The target is uridine kinase from Actinomycetes.

Target sequence: MRFRPVSPDVLADELTATVDARDRAGWTRVLLDGAPPSGVGALADAVGERLRVLGRPVVRVSAADYLRPASLRFERGRADPDARYELWLDEGALRREALDPLGPGGSGKVLTTYWDAAADRASRADYTAVGAGGVLLVDGELLLGRGLPHELSAHLWLSAPALARRLPVGEHWALPAFARYDAEVRPLHSADTGVRVDDPRHPAVLDDTPV

Starting minibinder sequence: MKSIDELFAELAEAIGETEDAGEKSMFQNFYNSLRRLEKKATDEWLRDALREYLEALLELVEEAARRERR

Predicted structure:
Amino acid sequence: MRFRPVSPDVLADELTATVDARDRAGWTRVLLDGAPPSGVGALADAVGERLRVLGRPVVRVSAADYLRPASLRFERGRADPDARYELWLDEGALRREALDPLGPGGSGKVLTTYWDAAADRASRADYTAVGAGGVLLVDGELLLGRGLPHELSAHLWLSAPALARRLPVGEHWALPAFARYDAEVRPLHSADTGVRVDDPRHPAVLDDTPV
Amino acid sequence: MKSIDELFAELAEAIGETEDAGEKSMFQNFYNSLRRLEKKATDEWLRDALREYLEALLELVEEAARRERR
Repeated sequence: MRFRPVSPDVLADELTATVDARDRAGWTRVLLDGAPPSGVGALADAVGERLRVLGRPVVRVSAADYLRPASLRFERGRADPDARYELWLDEGALRREALDPLGPGGSGKVLTTYWDAAADRASRADYTAVGAGGVLLVDGELLLGRGLPHELSAHLWLSAPALARRLPVGEHWALPAFARYDAEVRPLHSADTGVRVDDPRHPAVLDDTPV
Repeated sequence: MKSIDELFAELAEAIGETEDAGEKSMFQNFYNSLRRLEKKATDEWLRDALREYLEALLELVEEAARRERR
């Protein structure tokens, strides 16, 4: 297994080029996946900005705005790693309100937010129309391996020591969820682009070319 | 380098010495989750990742012990 070091700007450039190479006749749905300290949101911002410069409409969705209500998320306690893995993301809502509308024959209209987890209530957002050839960037954690429809995926991977150092102490209870994800989904290898981000200033793209 | 079995044994001993009931419960849950992952660790990459998680958990348990001694 080999890693090719790049700068953060080169990473954003390369992901943008990969997304932009898609046929503009339809929409492109991109999953940008990573644990909270991986910087997946900042990468989504950087790629989105670049795509807009290239003339692609861009809609941003955070999976954090698609969590299930607290009564469901916390039924096993507030700090249960299996619940985080299995119960936090409202996969049905994300698929129905953001992903399927930009699939074959879709309406072209998405909800950019669905559930306000901090207030624990529906977001009451309006639908956003996504112009022809547009791109949906969904950022979040634990997104892969769920059958969510998408054309491209990237995973920002943190090794166990890096993840443990960068998670706040109050979130260390979640480490087993990310260990489980590495074992069951293998996101570093199963995403279209895998990136090691143990040092955020020095990302390294997984090169799966045989040696 | 410690084996995976040695790391689990060392963790069990260290968790047994954790005094705070809430922290002990969290460490036991993490330990048990990693035992389940061990059953799925069929290749070298995944076994190396498991070793890294075991070492990270051991450091968390040792940090908790240092706080208890203060």

All structures and effects on binding here are computed predictions, not measurements.

The first mutant changes the binder's L to V at position 34 in helix 2 and W to F at position 45 in helix 3. The predicted consequence is weakened binding. Position 34 only grazes the target either way. F45 keeps target M1, W157 and H189 and adds L188, but gives up D182 and R186. Either substitution could be responsible, and the starting design remains the current lead.

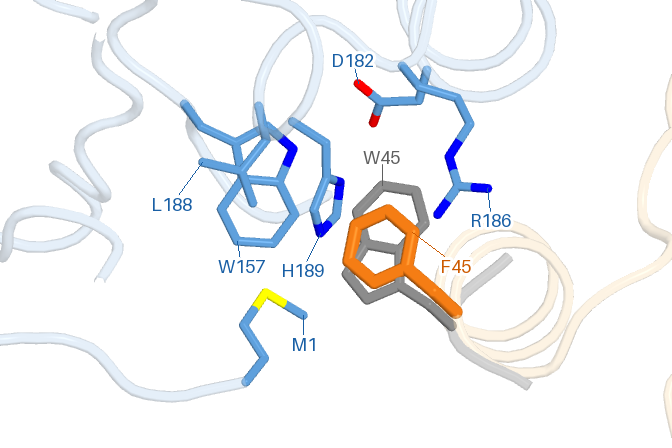
W to F at position 45, with the old side chain gray, the new one orange, and target M1, W157, D182, R186, L188 and H189 blue. Here and below, any dashes link polar atoms that lie close in one sampled model; the text goes by what most predictions agree on, which may be fewer bonds.

The mutant with M to F at position 26 in helix 2 and A to V at position 56 in helix 3 is predicted to bind far more avidly than the current lead. F26 keeps target W173 and adds H172. Where alanine merely brushed target A160 and A164, V56 packs against both and P161. The larger hydrophobic groups plausibly fill spare room, though their contributions cannot be separated. Both are carried forward.

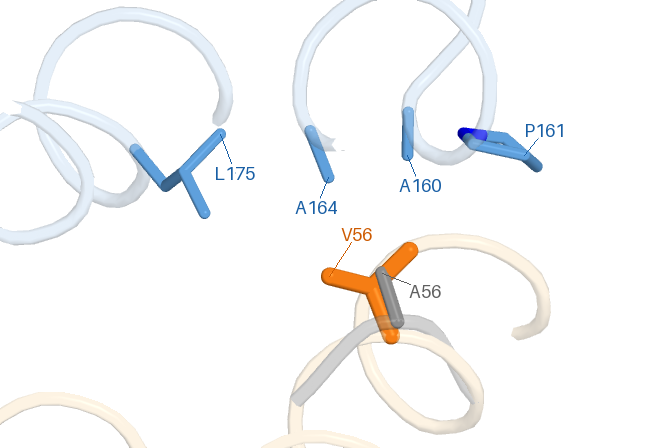
A to V at position 56, with target A160, P161 and A164.

Next come D to E at position 43, in the loop between those helices, and Y to D at position 53 in helix 3. The modelled result is a large loss of binding. D43 had a salt bridge to target R186, and Y53 lay against A160, L175 and A179; the mutant cannot be placed reliably. I suspect that this nonpolar patch tolerates a carboxylate poorly, but the loop substitution may contribute.

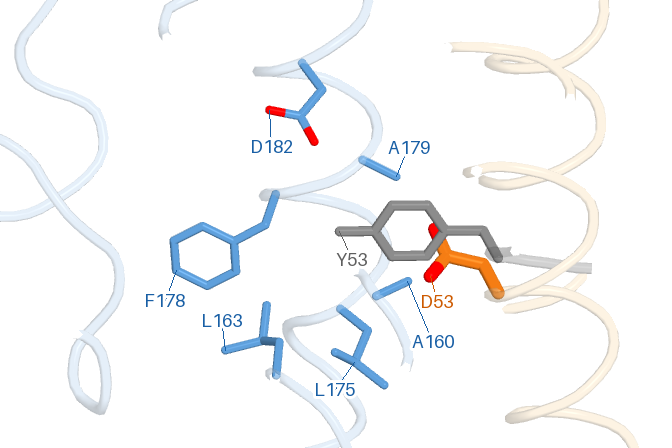
Y to D at position 53, with target A160, L175 and A179.

Changing L to M at position 46 and E to D at position 52, both in helix 3, produces tighter predicted binding. M46 touches target A183 and R186 just as leucine did, and the shorter D52 stays on target P161, so the contacts do not explain the gain. This mutant becomes the current lead.

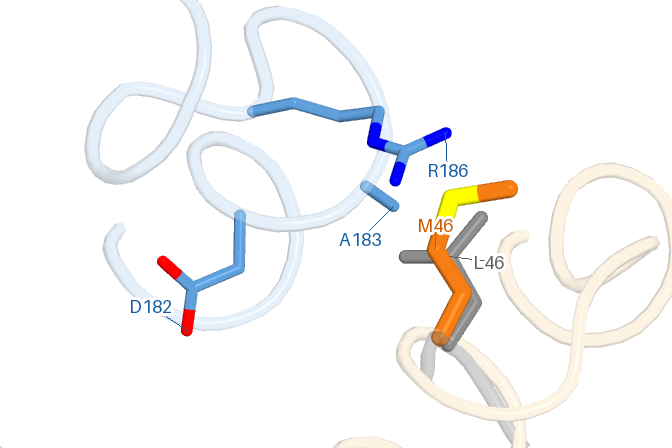
L to M at position 46, with target D182, A183 and R186.

For K to V at position 40 in helix 2 with R to E at position 67 in helix 3, the prediction is a large loss of affinity. K40 formed a salt bridge with target E184, whereas valine only skims A183, and the bridge from binder R36 to target D82 also goes. Position 67 makes no lasting contact either way, though its charge reversal could matter indirectly.

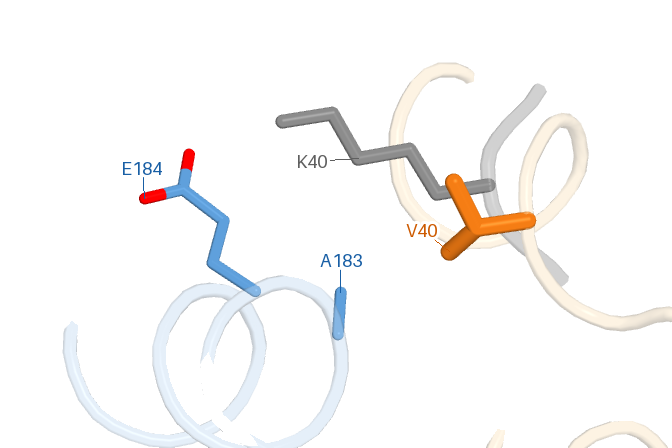
K to V at position 40, with target A183 and E184.

When K to V at position 40 is paired with W to F at position 45, the binder's computed hold is essentially unchanged. V40 trades the bridge to target E184 for packing on A183. F45 keeps target M1, W157 and L188, gaining F3 while losing D182 and H189. The lysine thus seems dispensable, at least alongside F45. The current lead stands.

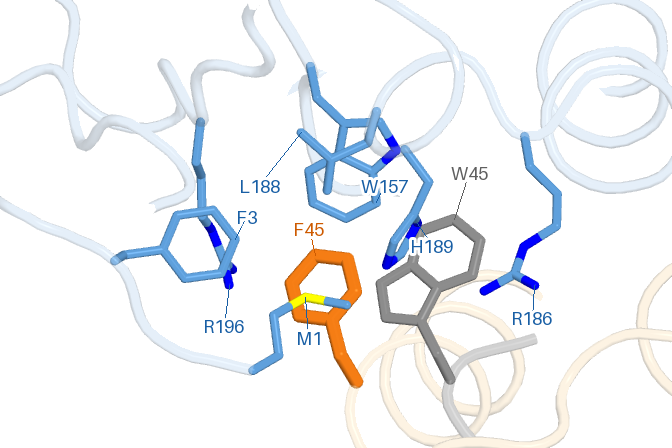
W to F at position 45, with target M1, F3, W157 and L188.

The expected consequence of D to E at position 43 with W to L at position 45 is greatly weakened binding. E43 still pairs with target R186. L45, however, reaches only target R186 and H189, abandoning M1, W157, D182 and L188, and binder D52 and V56 also lose contacts. Since the salt bridge survives, the missing aromatic ring is the likelier cause.

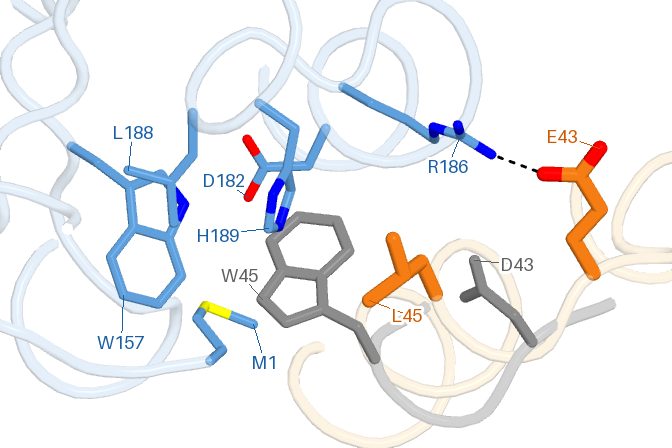
W to L at position 45 and D to E at position 43, with target M1, W157, R186 and H189.

With K to H at position 40 and M to I at position 46, the binder is expected to bind far less avidly. Histidine, shorter and mostly neutral, loses target E184 and finds no steady replacement. The beta-branched I46 keeps target R186 but leaves A183. Both losses fall on one short stretch of the target and may compound each other.

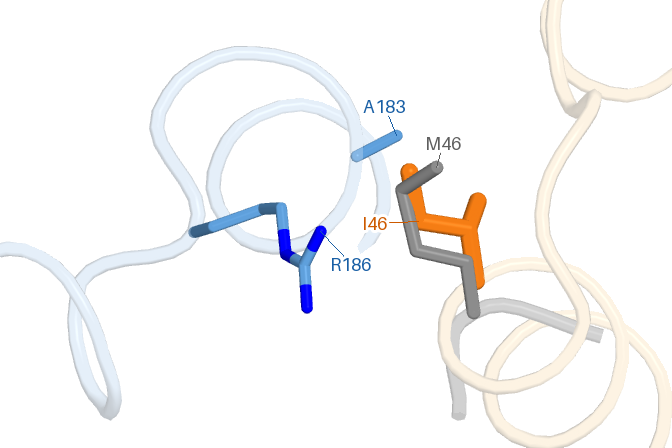
M to I at position 46, with target A183 and R186.

Another mutant puts F to L at position 30 and S to P at position 33, both in helix 2. The computed result is a large drop in binding. F30 rested on target L175 and P176, with S33 just brushing P176, and now no dependable binding arrangement emerges. Proline probably disrupts the helix by removing a backbone hydrogen bond, and leucine may cover less surface than the ring.

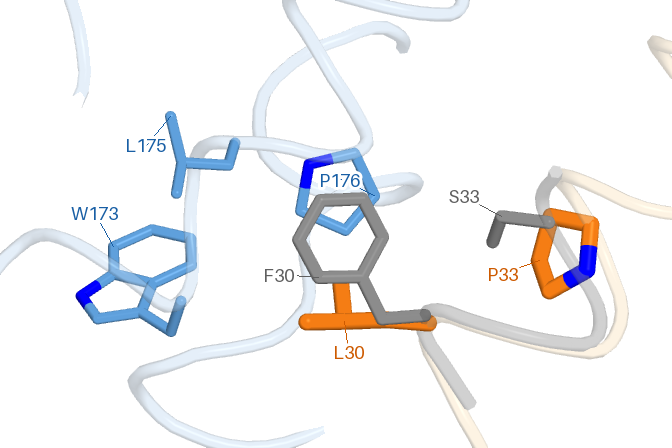
F to L at position 30 and S to P at position 33, laid onto the earlier design's pose, with target W173, L175 and P176.

Compared with the current lead, D to W at position 43 plus D to V at position 52 produces much looser predicted binding. W43 forfeits the bridge to target R186 and settles on nothing, while V52 shifts from target P161 to A160. Binder W45 also comes away from target M1, W157 and H189, suggesting that the disturbance spreads to the neighbouring aromatic site.

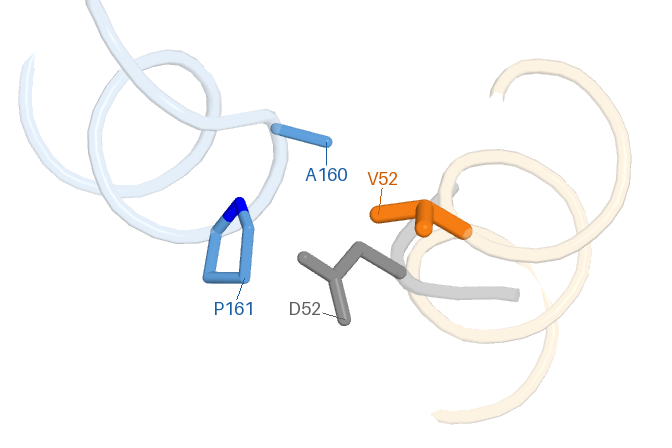
D to V at position 52, with target A160 and P161.

For L to I at position 37 in helix 2 with L to F at position 60 in helix 3, the predicted outcome is a loss of affinity. I37 retains target A179, R180 and A183, and F60 packs against target H172 and L175, which leucine hardly reached. Nothing in these contacts accounts for the decline.

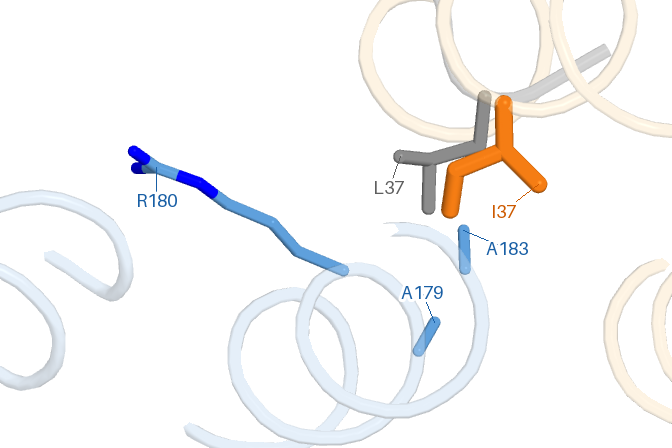
L to I at position 37, with target A179, R180 and A183.

With M to E at position 46 and Y to M at position 53, the binder's modelled hold is far weaker. M46 had packed against target A183 and R186, and Y53 against A160 and A179; the mutant has no trustworthy placement. Losing the ring could be costly, as could bringing an acid near target D182.

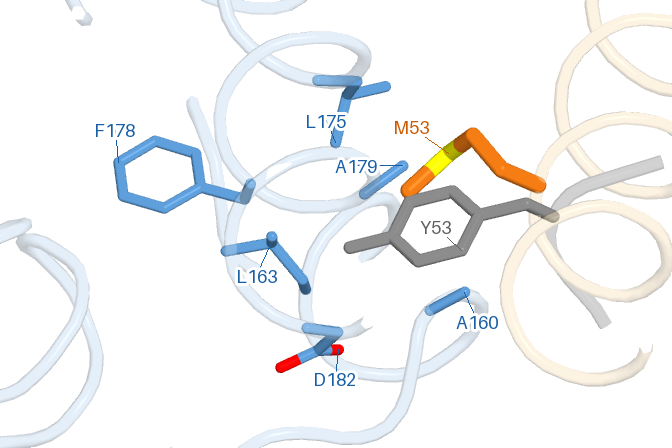
Y to M at position 53, with target A160, A179 and D182.

Combining L to K at position 34 with K to H at position 40 is predicted to weaken binding severely. Again the complex is too uncertain to read new contacts. The lysine that paired with target E184 is gone, and since L34 scarcely met the target, it may instead support the binder's own core, where a charge would be unwelcome.

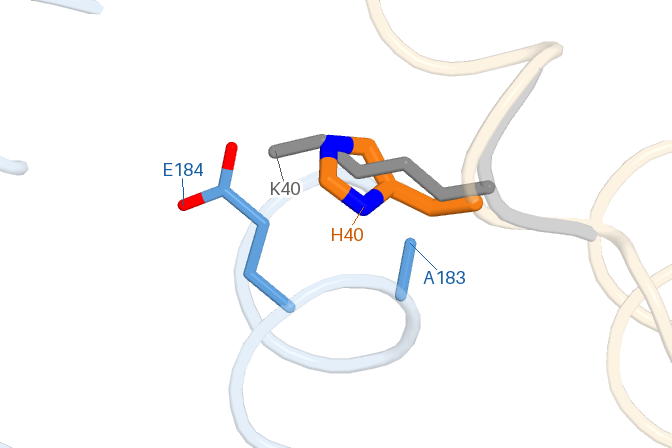
K to H at position 40, with target A183 and E184.

The mutant with L to M at position 37 and W to F at position 45 is predicted to bind more avidly than the current lead. M37 keeps target A183 but releases A179 and R180, while F45 retains M1, W157, L188 and H189 and drops D182. Binder F26 moves from target H172 to P176, K40 settles on target A183, and the bridges to target D82 and E184 disappear. The interface may be reseating, though the contacts give no clear reason for a gain, and F45's mixed history suggests that context matters. Both substitutions enter the current lead.

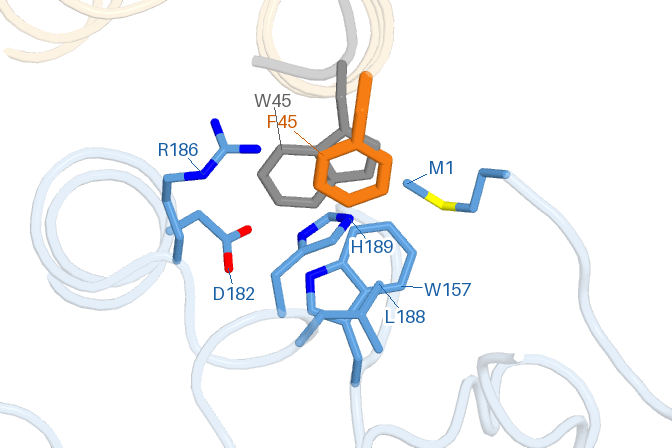
W to F at position 45, with target M1, W157, L188 and H189.

On this background come S to Q at position 33 and M to L at position 46, and predicted binding is on a par with the current lead. The longer Q33 packs against target P176 and R180, where serine only grazed P176. L46 adds target D182 and A183 to R186. The extra contact brings no evident benefit, and neither substitution is kept.

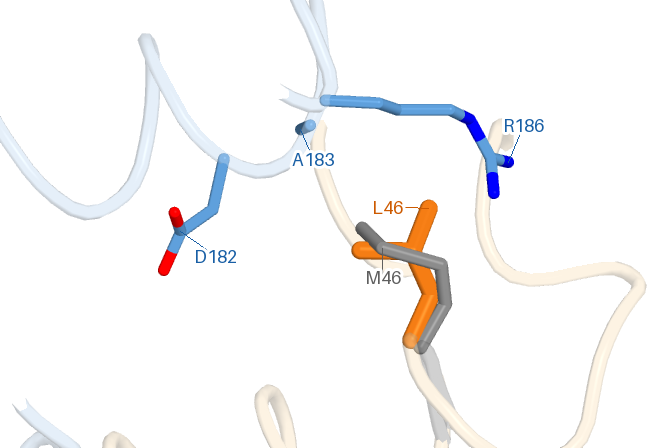
M to L at position 46, with target D182, A183 and R186.

Pairing M to L at position 46 with L to F at position 60 produces roughly equivalent modelled binding. L46 again spans target D182, A183 and R186, and F60 turns a glancing contact with target H172 and L175 into full packing. Binder F26 loses target P176, perhaps offsetting these additions. The current lead stays.

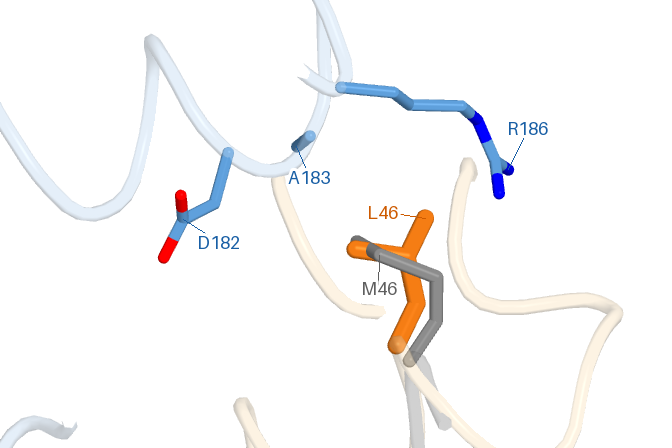
M to L at position 46, beside target D182, A183 and R186.

For K to V at position 40 with M to L at position 46, the prediction is no appreciable change in affinity. Valine rests on target A183 as lysine did, while L46 touches target D182, A183 and R186 only lightly. With the bridge to target E184 already absent, lysine's charge presumably adds little. Neither substitution is adopted.

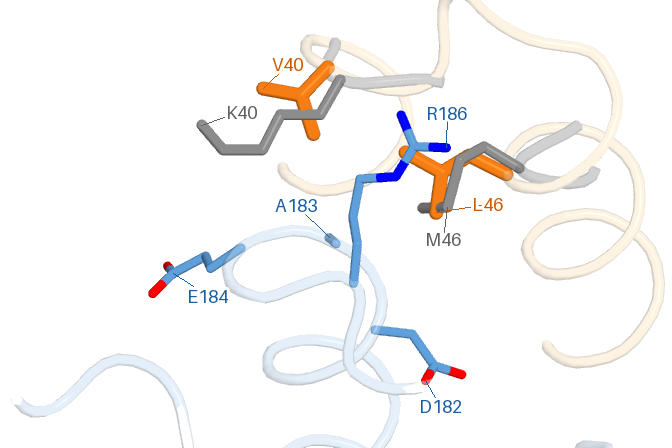
M to L at position 46 and K to V at position 40, with target D182, A183, E184 and R186.

With K to V at position 40 and L to F at position 60, the binder's expected hold is about the same. V40 preserves the contact with target A183, and F60 again packs more fully than leucine against target H172 and L175, to no apparent advantage. The current lead is retained.

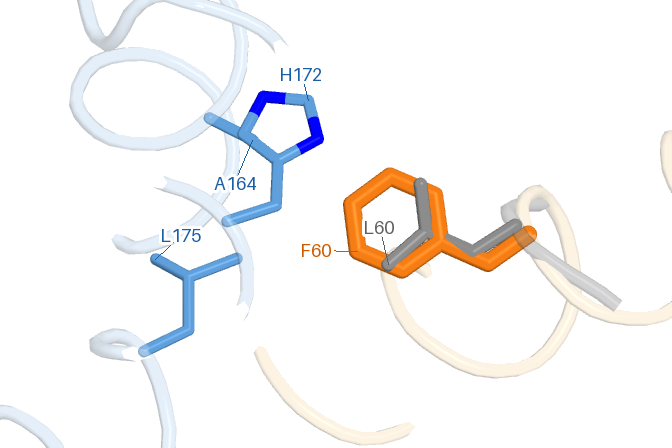
L to F at position 60, with target A164, H172 and L175.

The best design overall therefore carries F26, M37, F45, M46, D52 and V56, and is predicted to bind far better than the start, with a confidently modelled interface.

Final sequence: MKSIDELFAELAEAIGETEDAGEKSFFQNFYNSLRRMEKKATDEFMRDALRDYLEVLLELVEEAARRERR

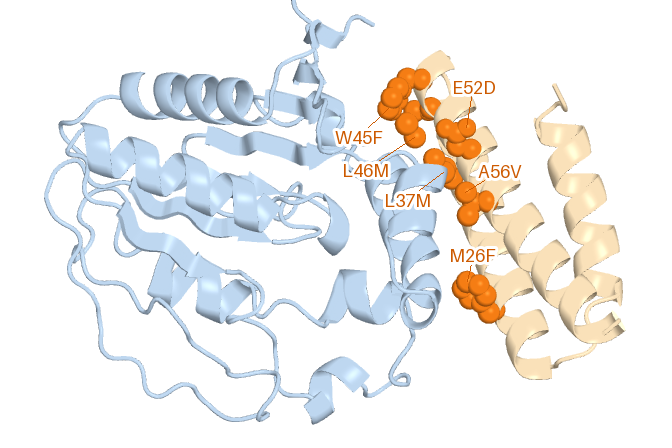
The whole final complex, with the target pale blue, the binder pale orange, and side chains that differ from the start as orange spheres.

The predictions favor a largely hydrophobic face across the binder's second and third helices. Phenylalanines at 26 and 30 cover target W173, L175 and P176, and a valine at 56 fits against target A160, P161 and A164, with binder D52 alongside on P161. Binder Y53 lies on target A160 and A179 and hydrogen bonds to the backbone of A179. Position 45 appears to need an aromatic ring, F or W, against target M1, W157, L188 and H189. Flexible nonpolar side chains suit 37 and 46, near target A183 and R186: methionine at both in the best design, with leucine also tolerated at 46. An aspartate at 43 supplies the salt bridge to target R186.

In the final background, valine at 40, glutamine at 33 and phenylalanine at 60 are tolerated without predicted gain. The predictions disfavor mutants that remove the ring at 30, 45 or 53, put an acid at 46 or 53, replace L34 or D43, place histidine at 40, or introduce proline into helix 2. Those with isoleucine at 37 or 46, or glutamate at 67, also fare poorly. Because every substitution came with a partner, each of these preferences remains an inference.